How does a nanobody grip a protein surface where greasy side chains lie among charged ones and exposed backbone? Covering hydrocarbon is usually favorable, but each polar group stripped of water needs a new partner. Our target is the substrate-binding protein of a LysR family transcriptional regulator from Actinomycetes.

Target: MDDRGLDVSSVVWASEAVYLSIDPSRTTEPITVERLAERPLILPEARWGNADPTRRQLLERAQNAGVSLSPVVEVESPALALTLAARGVGDTVISLPLARSLGHLENLRWVSLDPPLPETFAFITRRDAHLSPATRVLMELATKHLGRLEVPPPR

Starting nanobody: EVQLQASGGGLVQAGGSLRLSCAASGSTSGIRSMAWYRQSPGKERELVAKSIYGITEYADSVKGRFTISNDAAKNTVDLQMNSLKPEDTAVYYCNAELYPPGQRLDDDDDVWGQGTQVTVSS

Here is the predicted structure of the unmutated complex.
Amino acid sequence: MDDRGLDVSSVVWASEAVYLSIDPSRTTEPITVERLAERPLILPEARWGNADPTRRQLLERAQNAGVSLSPVVEVESPALALTLAARGVGDTVISLPLARSLGHLENLRWVSLDPPLPETFAFITRRDAHLSPATRVLMELATKHLGRLEVPPPR
Amino acid sequence: EVQLQASGGGLVQAGGSLRLSCAASGSTSGIRSMAWYRQSPGKERELVAKSIYGITEYADSVKGRFTISNDAAKNTVDLQMNSLKPEDTAVYYCNAELYPPGQRLDDDDDVWGQGTQVTVSS
Repeated sequence: MDDRGLDVSSVVWASEAVYLSIDPSRTTEPITVERLAERPLILPEARWGNADPTRRQLLERAQNAGVSLSPVVEVESPALALTLAARGVGDTVISLPLARSLGHLENLRWVSLDPPLPETFAFITRRDAHLSPATRVLMELATKHLGRLEVPPPR
Repeated sequence: EVQLQASGGGLVQAGGSLRLSCAASGSTSGIRSMAWYRQSPGKERELVAKSIYGITEYADSVKGRFTISNDAAKNTVDLQMNSLKPEDTAVYYCNAELYPPGQRLDDDDDVWGQGTQVTVSS
């Protein structure tokens, strides 16, 4: 909970960041940060201070493992990183639900990191705000959309 | 190959409790998450509860009444359902997501158990 007059909801949804490549030989098993350091990485970077939480967590893991990740390309957004990876410019690490929401990419394949890089999502609202019915419906729809991106349709 | 066996369904009065259990067998080392879904007639299958990396997730309609728990040593996931309502009547399905070896973004490598009927009478 943040005391800046904001409320953080309970965890709405949990998933992980995943490694993506068009090269099937690179996605045969979960990938360690040591092996990731050998890949041609495309990583997203916000303009100020590496604001991408996936990149931050990944760099922390690499630091703890004593390896350095040197991306061959840095881009403004996860959407661009995914697009370049789909075009074969390199490989990337993106949140799985975000990657699924950003487009249908038939030639990209994915695996987990080893160990996995978990991520959680929650809503942040002003503590004393009364949420309108329309806002509550929007939050419910966003939650359902995220769930569908994680869970495929029933067989 | 991974197989899931769900059990524990049945008929119960409103306000009562049931405990569903799902056991995974076979090549279970690659299981990433386990979850319970339900489907009422004429409705889409919906997530009820999910356990992934020790983090639990619940549908709003069941929070405070249902509890998911897993035993990684036994590869089981249970759903404790308390304060049951007629609206909880559905077929309940156990699901496991696997570490997918090179799947496409729009594909999955999920395993589903056979459904177990839960009926809550008023």

Every structure and binding effect here is a model's prediction, with no experiment behind it. Numbering runs sequentially along each chain, without an antibody scheme. Residues belong to the binder unless marked as the target's, and each step modifies the parent, the best design so far.

## Step 1: CDR2 and CDR3

What does Y53I/I55W/P101Y do? Y53 hydrogen-bonds to target E16 and lies against target P116 and P118. I55 touches target A14 and T120, while P101 grazes target T27 and T28.

Result: Predicted affinity falls sharply. No reliable pose emerges, so the cause cannot be traced to any one substitution.

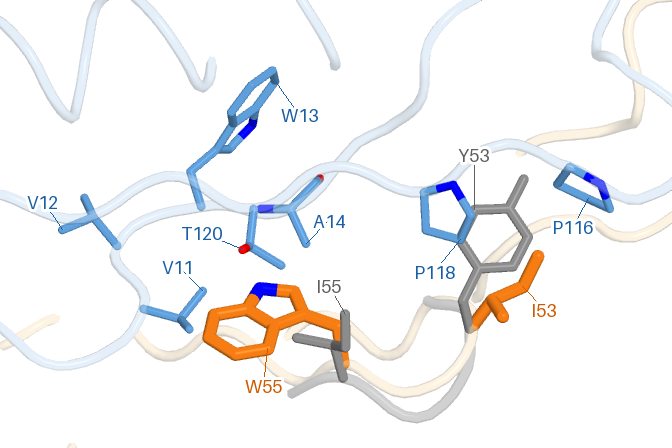
Y53I/I55W overlaid on the parent's pose near target A14, P116, P118 and T120, with old side chains gray, new ones orange and target residues blue. Each close-up shows one of several predicted models, with close polar atoms joined by dashes; the text counts only contacts that most of the models share.

## Step 2: Three hydrophobic contacts

How does I52F/Y99F/L105A fare? I52 meets target A14, and Y99 meets target S112 and P116. L105 sits in a pocket of target L20, A99, R100, L105, L108 and W110.

Result: Computed binding goes far down, with no dependable pose. Alanine may leave the pocket underfilled, though the other substitutions could contribute.

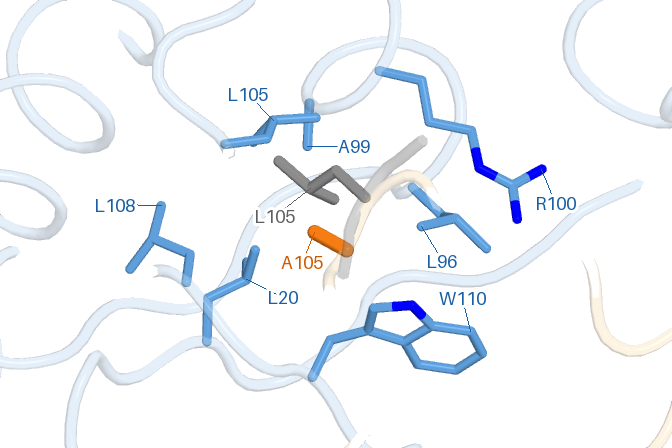
L105A among target L20, A99, R100 and W110.

## Step 3: Along CDR3

What about E97S/G102Y/D110E? E97 sits near the like-charged target E150. G102 makes backbone hydrogen bonds with target T27 and R109, and D110 rests on target P152.

Result: Predicted affinity falls steeply, and the pose is uncertain. Any relief of charge repulsion seems outweighed.

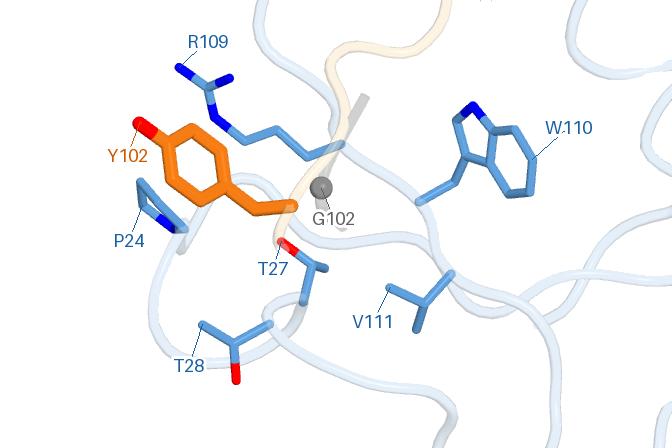
G102Y beside target T27, R109 and W110.

## Step 4: Pocket size

Does the pocket between target L20, A99 and W110 accept L105W, which replaces its leucine with a larger, flat ring?

Result: In this parent, computed binding goes down heavily. Without a trustworthy pose, no contacts explain why.

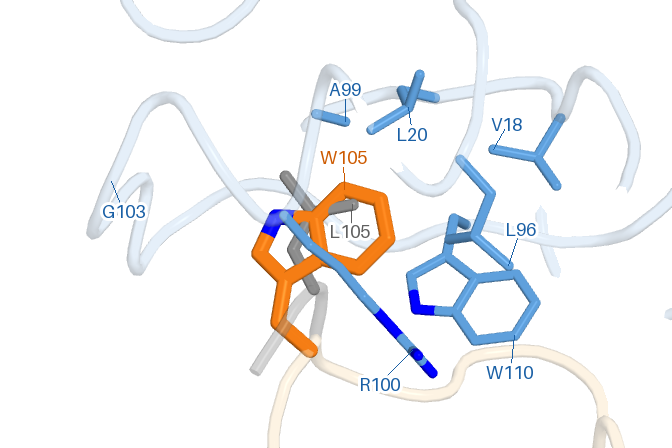
L105W near target L20, L96, R100 and W110.

## Step 5: The glycine

What happens with G102S alone, where the backbone bonds to target T27 and R109?

Result: Predicted affinity falls, and the model cannot place the binder reliably. Glycine may permit a bend or close approach that a side chain hinders.

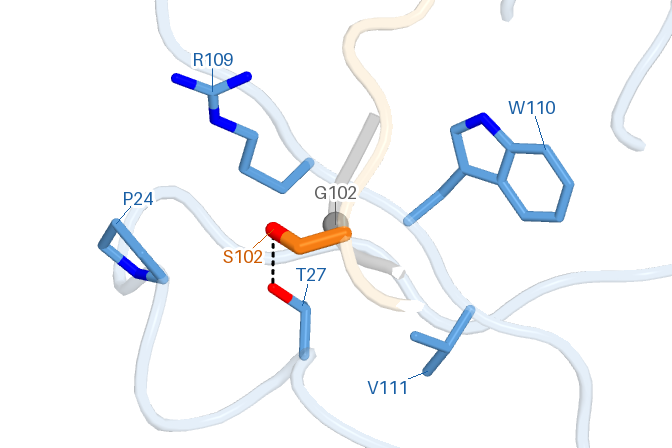
G102S near target T27 and R109.

## Step 6: Loop shape

And E97S/G102Y/L105P? E97 neighbors target E150, G102 bonds to target T27 and R109, and L105 occupies the pocket, with a backbone hydrogen bond to target R100.

Result: Computed binding goes down a long way, again without a credible pose. Losing glycine and adding proline may distort the loop. The starting design remains the parent.

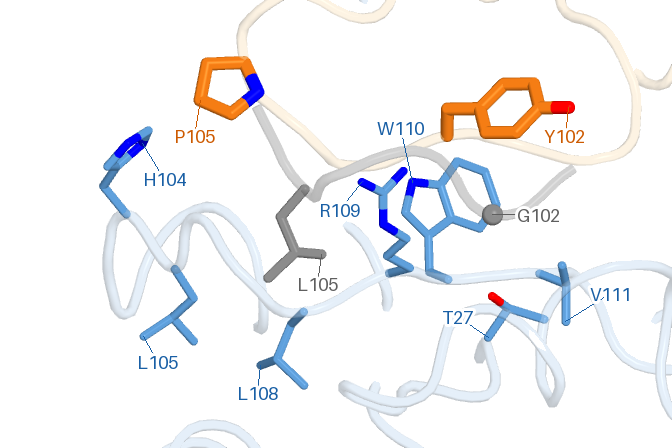
L105P/G102Y overlaid on the parent's pose near target T27, L108, R109 and W110.

## Step 7: Two target tryptophans

What follows from E57I/Q103W? E57 lies on target W13 and hydrogen-bonds to target A14's backbone. Q103 rests on target W110 and pairs with its backbone.

Result: Predicted affinity rises greatly, and both substitutions carry forward. The pose shifts: I57 covers target V11, W13 and A14, L47 and K50 reach target W13, and W103 keeps the backbone pairing. R32 and K50 lose their salt bridges to target E150. Better burial of the hydrophobic strand is a likely reason, though neither substitution is tested alone.

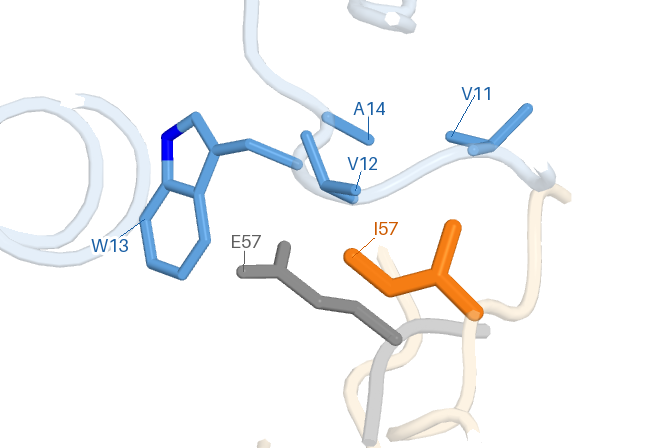
E57I beside target V11, V12, W13 and A14.

## Step 8: The target's tail

Does D110T matter, given that D110 now only brushes target R148?

Result: Computed binding goes up, giving a new parent. T110 and Y37 contact target V151, while salt bridges return from R32 to target E150 and E44 to target R148. A neutral, methyl-bearing side chain probably suits a valine neighbor better than a carboxylate does.

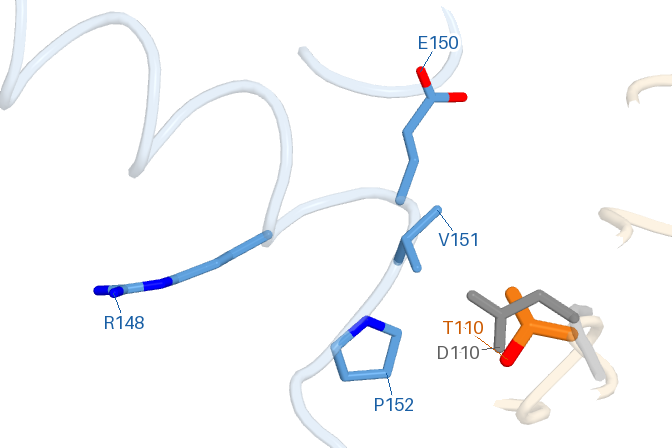
D110T near target R148, E150 and V151.

## Step 9: Two hydroxyls

What does I52Y/G102T bring? I52 touches target A14, and G102 still bonds to target T27 and R109.

Result: Predicted affinity falls. Y52 gains a hydrogen bond to target E16, but T102 loses both backbone bonds and R32 parts from target E150. Those losses may outweigh the gain.

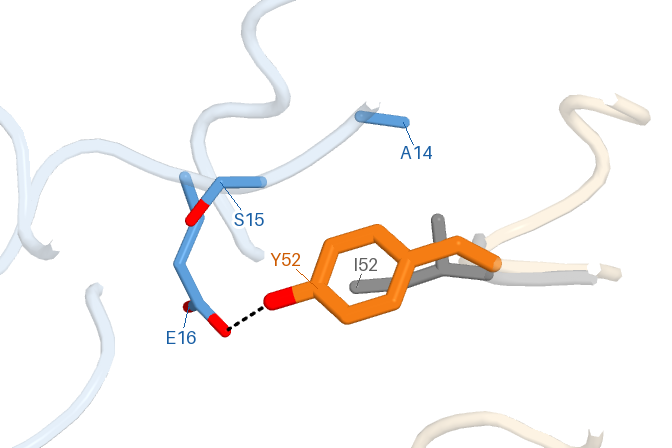
I52Y beside target A14, S15 and E16.

## Step 10: Three aliphatic residues

Where does I57V/L98Y/L105G lead? I57 covers target V11 and W13, L98 grazes target W110, and L105 occupies the pocket.

Result: Computed binding goes down markedly. V57 still covers the strand and Y98 finds no lasting partner, while G105 hardly reaches the target. The emptied pocket is the likeliest cause.

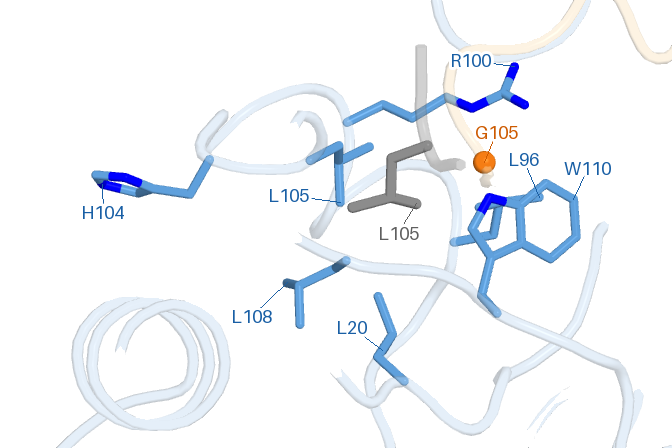
L105G near target L20, R100, L108 and W110.

## Step 11: Arginine and lysine

Are the two cations interchangeable in R32K? R32 bridges target E16 and E150 and touches target W110.

Result: Predicted affinity falls. K32 keeps only the bridge to target E16, and several CDR2 contacts loosen. Arginine's broad guanidinium group probably spans two carboxylates better than lysine's single amine.

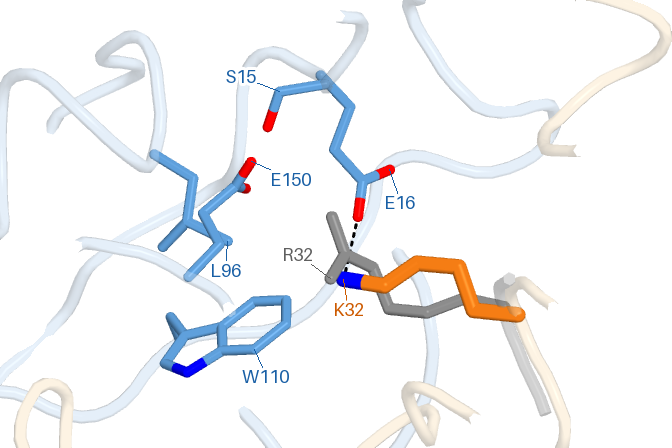
R32K near target E16, W110 and E150.

## Step 12: Two polar contacts

What does Y53I/D109S change? Y53 hydrogen-bonds to target E16 and lies on target P116 and P118. D109 forms a salt bridge with target R100.

Result: Computed binding holds about level, and the parent stays. I53 keeps the proline contacts, both polar links disappear, and W103 gains contact with target W110 and V111. Those links may be worth little, or their loss may be offset.

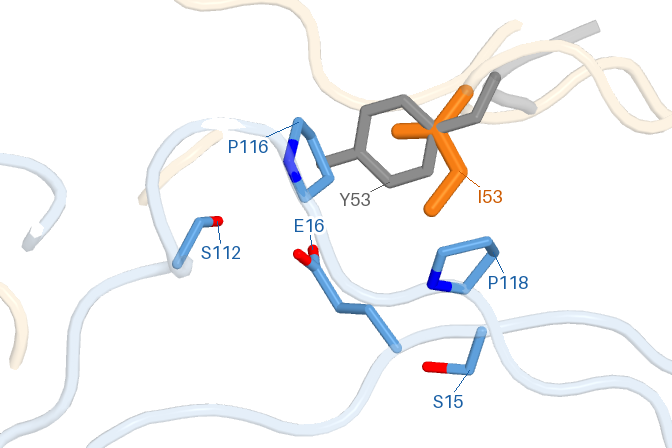
Y53I near target E16, P116 and P118.

## Step 13: Branched side chains

How does K50I/W103V compare? K50 lies on target W13 and hydrogen-bonds to target A14's backbone. W103 pairs with target W110's backbone.

Result: Predicted affinity falls a great deal. V103 retains the pairing and I50 still touches target W13, but the bond to target A14 is gone. That bond or tryptophan's bulk may matter; this pair cannot separate them.

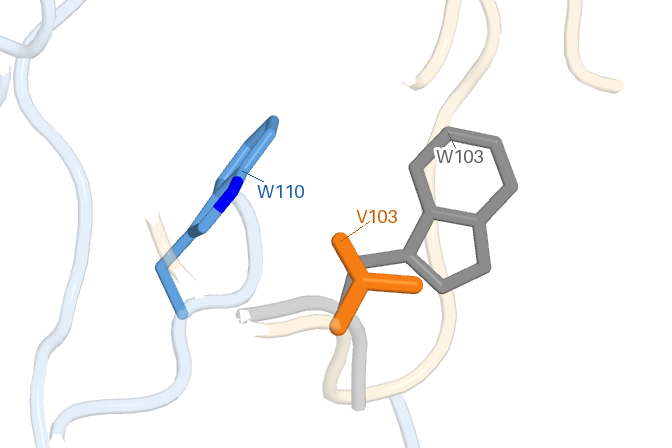
W103V beside target W110.

## Step 14: Charge and a proline

What comes of I52R/P101A? I52 contacts target A14, and P101 contacts target T28.

Result: Computed binding goes sharply down. R52 takes over R32's bridge to target E150 and K50's bond to target A14, while A101 makes only glancing contact. The arginine seems to displace existing partners, and losing proline may slacken CDR3.

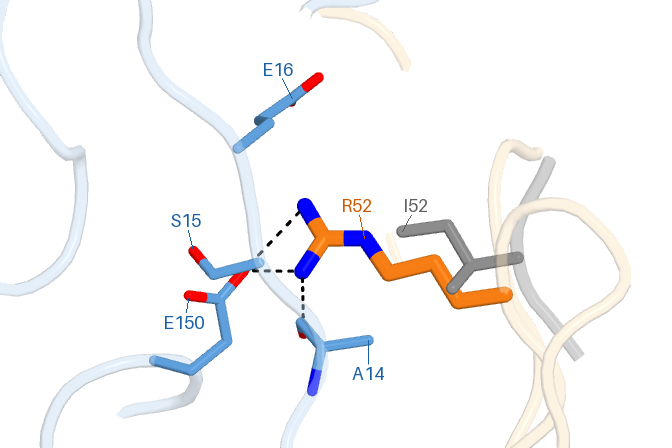
I52R near target A14, S15, E16 and E150.

## Step 15: The CDR3 tip

What about P101N/R104M/L105V? P101 touches target T28, R104 lies on target E106 and R109, and L105 sits in the pocket.

Result: Predicted affinity falls substantially. M104 takes the pocket, V105 moves out to target E106, and N101 only skims the surface. G102 and W103 lose their backbone bonds, suggesting a costly slip of the loop's register.

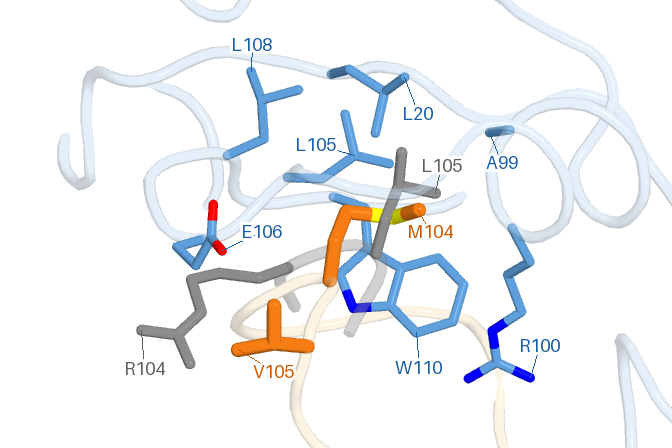
R104M/L105V near target L20, E106 and W110, with the parent overlaid on the new pose.

## Step 16: Aromatic rings

How does S33A/Y53F/L105W fare? S33 has no persistent target contact, Y53 meets target E16, P116 and P118, and L105 occupies the pocket.

Result: Computed binding goes up, and all three carry forward. W105 extends to target L96 and hydrogen-bonds to target L108's backbone. F53 keeps its packing, Y99 now bonds to target E16, and A33 stays out of contact. G102's bonds are lost, so they appear dispensable here.

Fuller pocket filling may help, yet L105W alone lowers predicted affinity in step 4. The shifted pose or the accompanying substitutions could account for the difference.

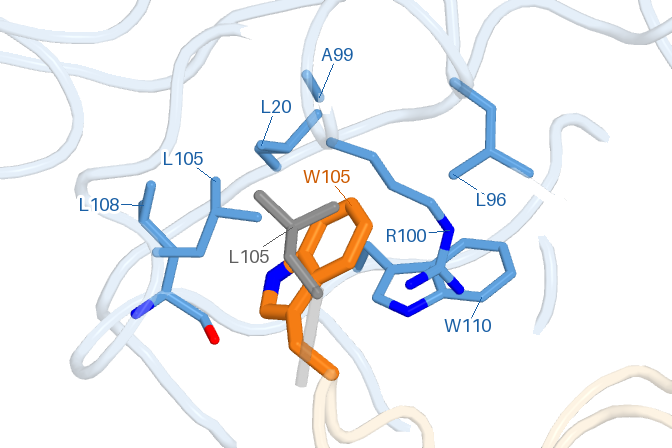
L105W among target L20, L96, R100, L108 and W110.

## Step 17: CDR1 and the pocket

What does R32K/W105S do? R32 bonds to target S15, E16 and E150, and W105 fills the pocket.

Result: Predicted affinity falls steeply. K32 holds only target E16, S105 scarcely reaches target W110, and L47 and K50 leave target W13. Probably both the lost bridge and the vacant pocket cost binding.

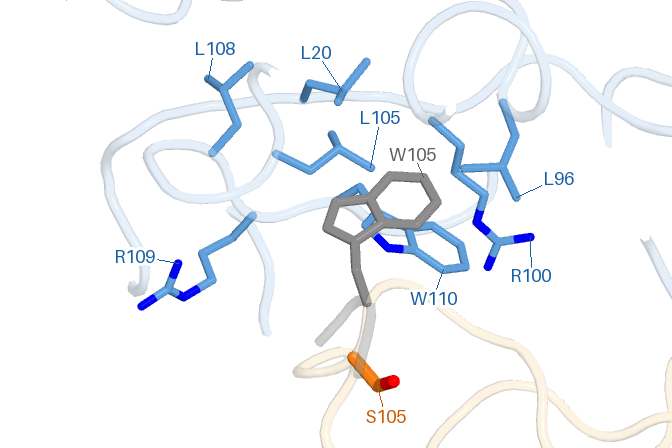
W105S near target L20, L96, R100 and W110.

## What this target wants

The best design comes from step 16 and carries S33A/Y53F/E57I/Q103W/L105W/D110T. Its modelled interface is confident, and its predicted affinity is far above the start's.

Final nanobody: EVQLQASGGGLVQAGGSLRLSCAASGSTSGIRAMAWYRQSPGKERELVAKSIFGITIYADSVKGRFTISNDAAKNTVDLQMNSLKPEDTAVYYCNAELYPPGWRWDDDDTVWGQGTQVTVSS

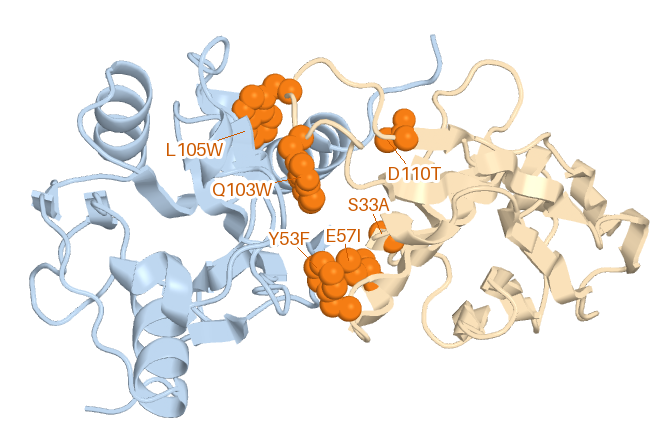
The final complex, with the target pale blue, the binder pale orange and substituted side chains as orange spheres.

The predictions favor a large hydrophobe at position 105, in the pocket by target L20, A99 and W110: leucine, or tryptophan in the final context. They favor hydrophobic cover of target V11 to A14 by L47, I52, I55 and I57, a nonpolar face at 53 against the target's prolines, and neutral threonine at 110 beside target V151.

The preferred polar anchors are arginine at 32, spanning target E16 and E150, and lysine at 50, reaching target A14's backbone. Tryptophan at 103 pairs with target W110's backbone, although the evidence for 50 and 103 comes from combined substitutions.

The predictions argue against shrinking residue 105, putting lysine at 32 or replacing G102. Variants that enlarge I52 or replace P101 also lose computed binding, though always alongside other changes.